# Fitting a nanobody to an HTH crp-type domain

The binder covers a patch of two loops, two short strands and the start of a helix on an HTH crp-type domain-containing protein from Gammaproteobacteria. All structures here are modeled, and every verdict on binding is a prediction drawn from them.

Target: MIALLEDVTFSAIDTRLSKVLLAEESGIITLTHQELATKLGSAREVISRHLKRFEAYGWVSLNRGTVTLLDTEALGKIADKH

Starting nanobody: EVQLVESGGGLVRAGGSLRLSCAASLRSPDLRIHSMGWFRQDPGKEREFVAAIAWSSGSTSYPDSVKGRFTISKDNARNAVYLQMNNLKPEDTAVYYCAVLVRRRGSSRYRLYWGQGTQVTVSS

In silico complex, binder last:
């Protein structure tokens, strides 16, 4: 499974989003998709698409009004890309 | 293995109060609670965040829809969380689910567990 992460292309938005998500101590990020988009200088629709991709990978769980972290190692690897 | 037991739901008139309780049983000594929280869901809708508390710091989070009316608290010794719900409104009617985010000591992976839910009904 680790090899699959090496095959996936990630953008600068993915790196910045991962950093913002990892900053929340509780692992439950209570920012809306719009608030995240504002924080990252992006559009809500773009952030929603990236979060749904993270959910499909099993890295987060999405509920109304929250992003819950599930795999901080995977997100940490994305956050560490320059 | 993690088991969650919720209690405290029921029927209440608008303006009333309820207190929900949830206890987590961790069946392995290397499991750690990272955070706990409450979510709610109407039939046919997606589950909505209500409150969370970080286990180490006690830091709390709430959406605007419940701020000032709901308070989450914890009891570390009992592995329990509580949700005090005041000034209840008909739109607060939902099944309330306890959630716990756990990890094993040294692990970077969290596991999310849900309770079976408790019904809260607020009549006008």
């Amino acid at each position: 499974m680790i090899a699959l992460l090496e095959d996936v292309t990630f953008s600068a938005i993915d790196t910045r989003l991962s950093k913002v998500l990892l900053a929340e101590e509780s692992g439950i990020i209570t920012l809306t998709h719009q608030e995240l988009a504002t924080k990252l200088g992006s559009a809500r629709e773009v952030i929603s698409r990236h979060l749904k991709r993270f959910e499909a990978y099993g890295w987060v769980s999405l509920n109304r009004g929250t992003v819950t972290l599930l795999d901080t190692e995977a997100l940490g690897k994305i956050a560490d890309k320059h | 293995e993690v088991q969650l037991v919720e209690s405290g739901g029921g029927l209440v008139r608008a303006g009333g109060s309820l207190r929900l309780s949830c206890a987590a049983s961790l069946r392995s000594p290397d499991l750690r609670i990272h955070s706990m929280g409450w979510f709610r869901q109407d039939p046919g809708k997606e589950r909505e965040f209500v409150a969370a508390i970080a286990w180490s710091s006690g830091s709390t989070s709430y959406p605007d829809s419940v701020k000032g009316r709901f308070t989450i608290s914890k009891d570390n010794a009992r592995n329990a969380v509580y949700l005090q719900m005041n000034n209840l409104k008909p739109e607060d009617t939902a099944v309330y689910y306890c959630a716990v985010l756990v990890r094993r000591r040294g692990s970077s992976r969290y596991r999310l567990y849900w309770g079976q839910g408790t019904q809260v009904t607020v009549s006008s």

Numbering runs sequentially along each chain, with no antibody scheme. Initially, the binder's CDR1 and CDR2 meet the target's E25–S26 loop, its framework lies against target N63–T66, and CDR3 follows target T68–E73. Each step applies swaps to the running best binder.

1. With S35Y/L101M in place, the binder is predicted to fall far short of the starting design. Binder S35 hydrogen-bonds to the backbone of target S26, and L101 rests against target G27 and T68. The variant has no reliable placement, so its contacts cannot be read.

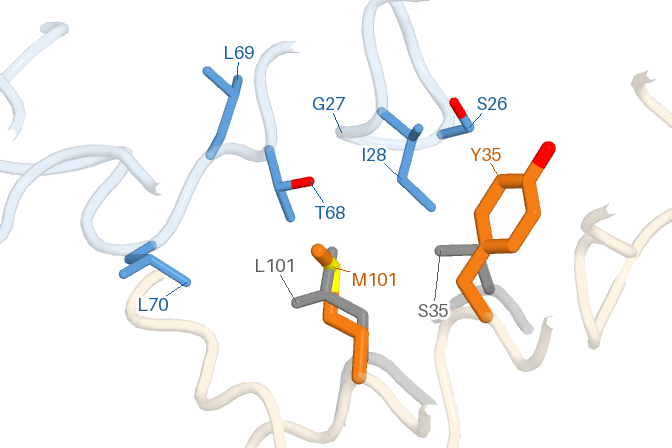
S35Y/L101M near target S26, G27 and T68, with old side chains gray, new ones orange and target residues blue. The close-ups each come from a single predicted structure, whose polar contacts are dashed; the text counts only contacts that most of the models share.

2. For this binder, H34K/Y110F helps predicted binding, and both swaps carry forward. Lysine keeps histidine's hydrogen bond to the target's E25 backbone. Phenylalanine sheds tyrosine's hydroxyl but still lies against target L69, L70 and T72. Both positions keep the same partners, leaving the gain unexplained.

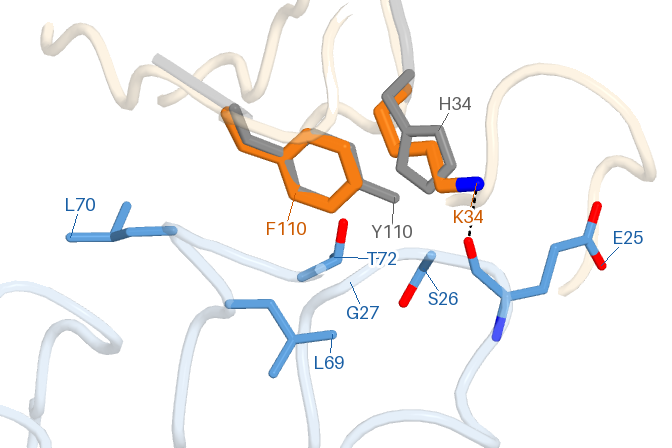
H34K/Y110F beside target E25, S26, L69, L70 and T72.

3. What happens to predicted binding with L101A/S108R is that it drops sharply. Alanine removes most of the leucine facing target G27 and T68, while arginine replaces a small serine at the start of the target's T72–E73 helix. No trustworthy complex emerges to separate their effects.

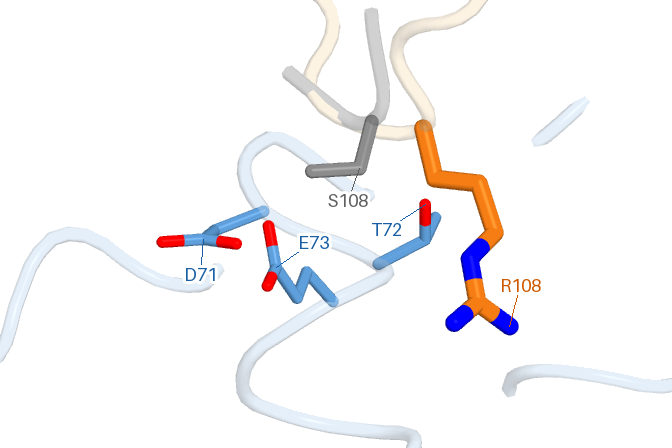
S108R beside target D71, T72 and E73.

4. If the binder undergoes S35A/A52Y, its complex is expected to form more readily, making this the running best. Residue 35 trades its hydrogen bond to target S26 for nonpolar contact with I28. Residue 52, which only grazed target I28, now covers it and T30. Binder S61 gains a hydrogen bond to T30, while binder S57 loses one to E25. Fuller burial of the target's isoleucine plausibly helps.

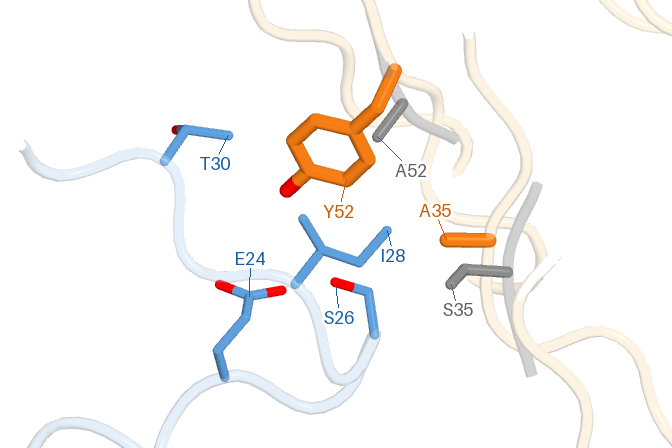
S35A/A52Y around target S26, I28 and T30.

5. With S108Y/F110W in place, the modeled binder badly underperforms the running best. Both larger side chains keep their predecessors' partners, including the backbone bonds to target T72 and L70, though binder K34 slips off target S26. The contacts hardly explain so large a drop.

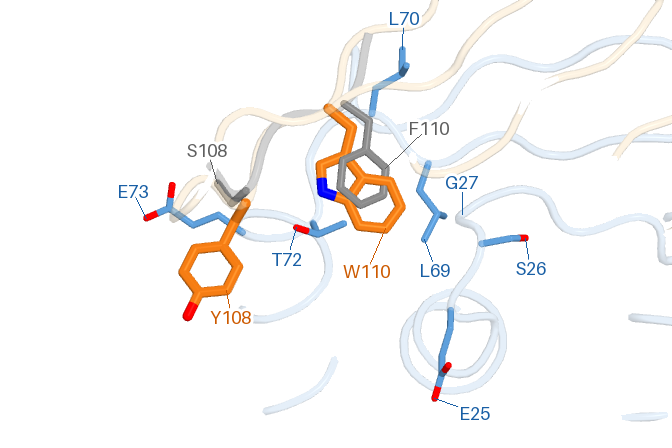
S108Y/F110W near target G27, L69, L70, T72 and E73.

6. L101G/S108K greatly hinders predicted binding. Glycine leaves no side chain to meet target G27 and T68. Lysine might seem suited to the target's acidic D71 and E73, but the model finds no dependable arrangement in which to check that.

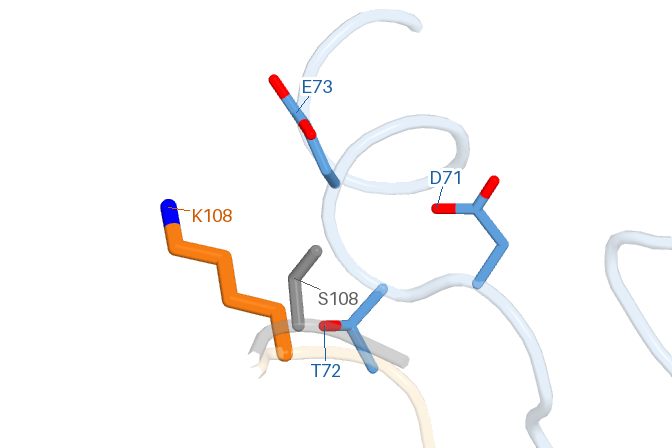
S108K near target D71, T72 and E73, with the variant laid onto the earlier design's pose.

7. With L101T/F110Y, predicted binding goes down steeply. Threonine touches target I28 instead of leucine's partners, G27 and T68, and binder K34 loses its bond to target E25. Tyrosine keeps all of phenylalanine's contacts, which casts suspicion on the shorter, more polar residue at 101.

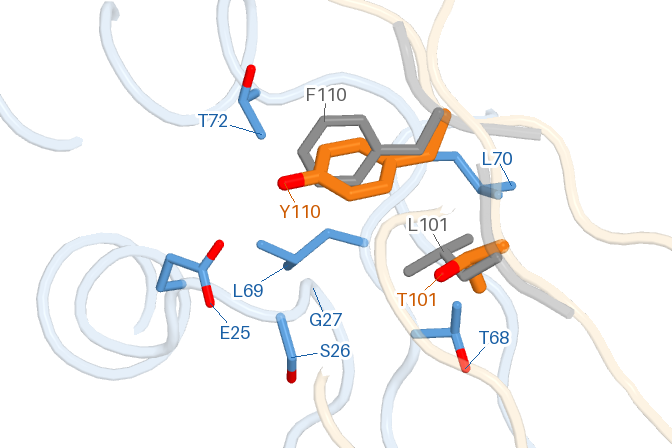
L101T/F110Y near target G27, T68, L69, L70 and T72.

8. After K34H/Y52A, the complex is expected to form less readily. Histidine makes the same contacts as lysine, but alanine reaches only target I28, and binder S61 loses its hydrogen bond to target T30. Uncovering T30 is a plausible cost.

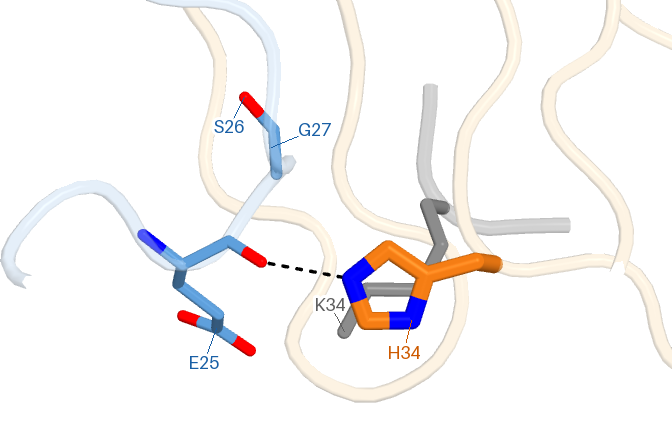
K34H beside target E25, S26 and G27.

9. Carrying A54G/L101I, the binder is predicted to trail the running best by a wide margin. Residue 54 only brushes target S26 either way. Isoleucine keeps target T68 but trades G27 for I28, while binder K34 and A35 lose their holds on E25 and I28. Since isoleucine is as greasy as leucine, shape may matter here, although glycine could also loosen CDR2.

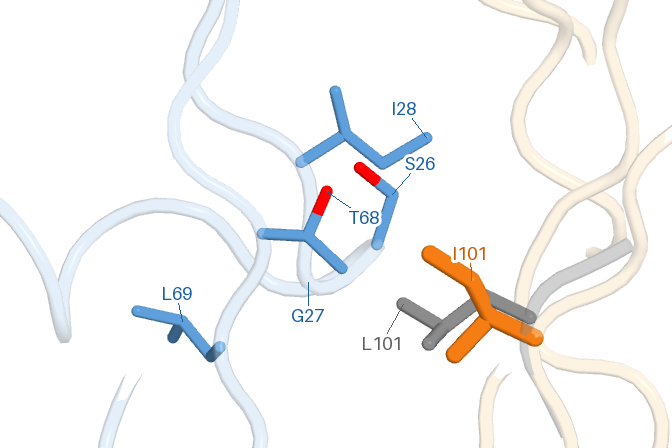
L101I among target G27, I28 and T68.

10. For this binder, L101M/S108K is a major hindrance to predicted binding. Flexible methionine replaces the branched leucine at target G27 and T68, and lysine replaces the serine at T72. As in step 1, which also includes L101M, the complex is too uncertain to interpret.

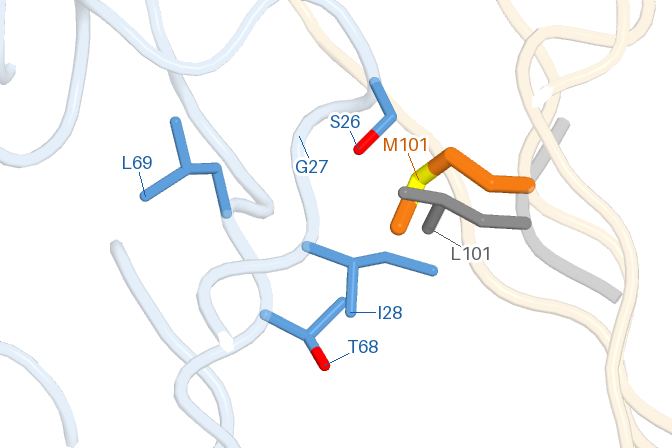
L101M near target G27, I28 and T68.

11. Modeled binding goes down with Y52A/F110L. Alanine gives up target T30 and scarcely reaches I28. Leucine keeps the backbone bond to target L70 but loses the ring's contact with G27 and T72. Renewed contacts with target E25 and S26 apparently cannot offset the two smaller side chains.

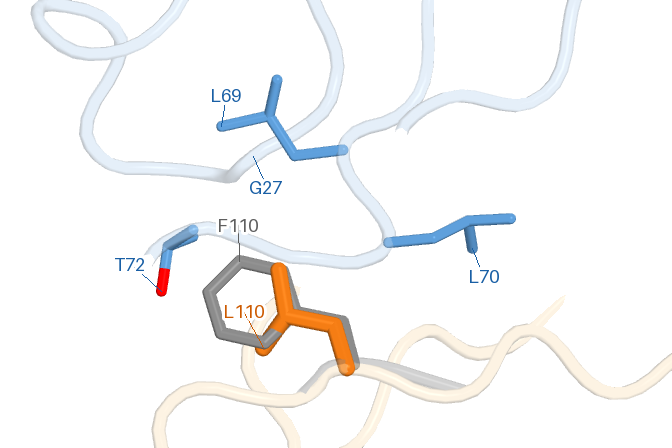
F110L near target G27, L69, L70 and T72.

12. If the binder takes S108N/F110R, the complex should form less readily, according to the model. Asparagine preserves serine's contacts. Arginine holds target L70 but abandons G27, L69 and T72, and binder K34 lets go of target E25 and S26. A charged side chain probably suits this leucine-lined spot poorly.

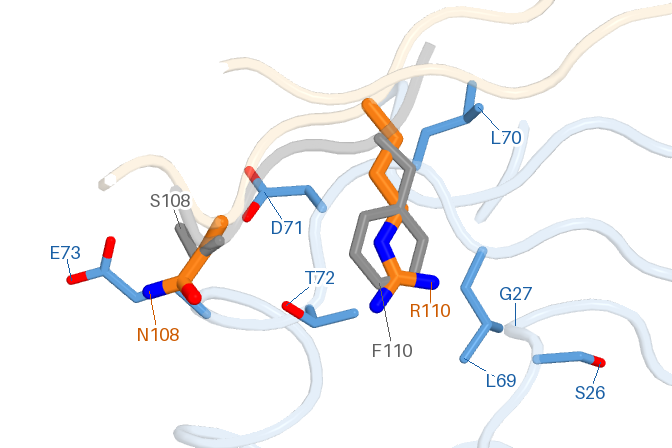
S108N/F110R along target L69, L70, T72 and E73.

13. With S108L/L112N in place, the binder is predicted to underperform the running best. Leucine at 108 keeps the bonds to target T72, which use the binder's backbone. Asparagine at 112 loses leucine's light touch on target S61 and T68. Such small contact changes leave the cause unclear.

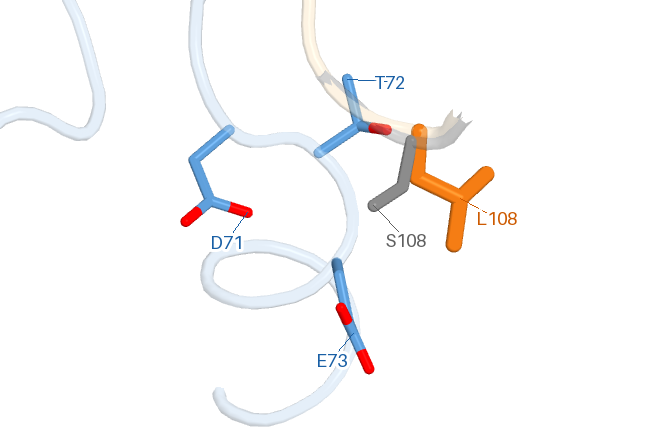
S108L beside target D71, T72 and E73.

14. Y52I/S56F helps predicted binding and becomes the running best. Isoleucine covers target I28 and T30 as tyrosine did, so no ring is needed there. Phenylalanine skims target E25, where serine had no lasting contact. Binder A35 and A54 regain target S26, and binder S57's backbone bonds to E25. The more compact residue 52 may let these loops settle closer, though neither swap is tested alone.

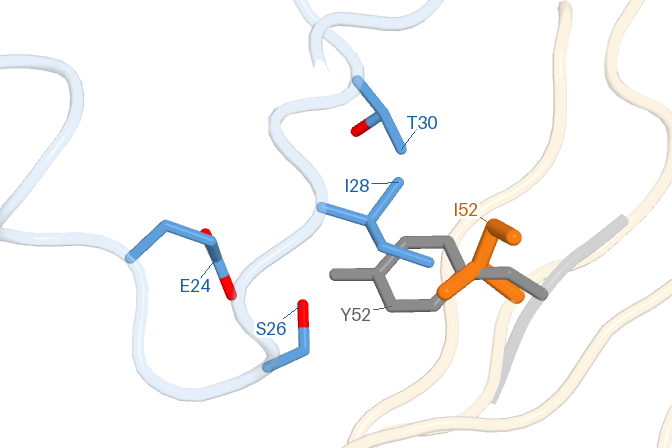
Y52I near target S26, I28 and T30.

15. With I52A/F110Y, predicted binding plunges. Alanine again leaves target T30, and tyrosine loses contact with target L69. The binder also gives up the S61 bond to target T30, the S57 backbone bond to E25 and the E48 salt bridge to R64, so the disruption appears to spread across the interface.

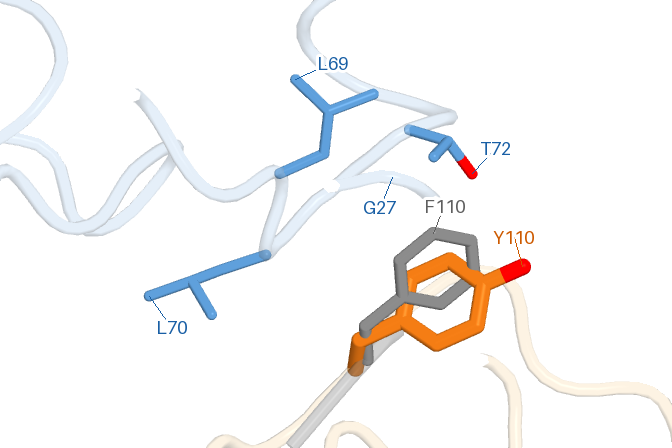
F110Y near target G27, L69, L70 and T72.

16. After I52T/A54T, the complex is expected to form less readily. Threonine at 52 is branched like isoleucine but smaller and polar, and it only grazes target I28 and T30. Residue 54 stays against target S26, but binder S57 loses both bonds to E25. Thinner nonpolar cover is one likely contributor.

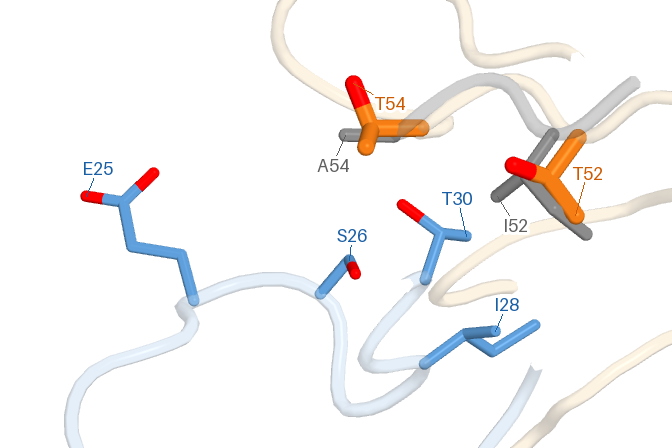
I52T/A54T around target E25, S26, I28 and T30.

The overall best comes from step 14 and carries H34K/S35A/A52I/S56F/Y110F. Its modeled interface is confident, and its predicted binding is far better than the starting design's.

Final nanobody: EVQLVESGGGLVRAGGSLRLSCAASLRSPDLRIKAMGWFRQDPGKEREFVAIIAWFSGSTSYPDSVKGRFTISKDNARNAVYLQMNNLKPEDTAVYYCAVLVRRRGSSRFRLYWGQGTQVTVSS

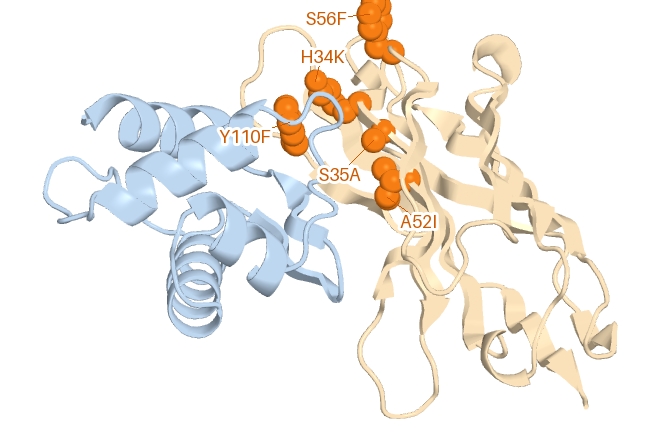
The final complex, with the target pale blue, the binder pale orange and side chains that differ from the start as orange spheres.

So what does this target want? Swaps always come in pairs, so individual preferences are inferences. The predictions favor a substantial hydrophobic residue at binder 52, isoleucine or tyrosine, covering target I28 and T30, with a small alanine at 35. They favor leucine at 101 against target G27, I28 and T68, and phenylalanine at 110 against L69 and T72.

Polar contacts frame this core. Binder K34 and S57 bond to target E25, and binder S61 to T30. Binder E48 and R109 form salt bridges with target R64 and D71. The backbones of binder R47 and F49 pair with target R64, and those of S108 and F110 with T72 and L70.

The predictions argue against alanine or threonine at 52, against enlarging S108, and against trading F110 for tyrosine, tryptophan, leucine or arginine. Above all, they favor leaving L101 alone: every variant that replaces it fares far worse, even with a similarly hydrophobic side chain.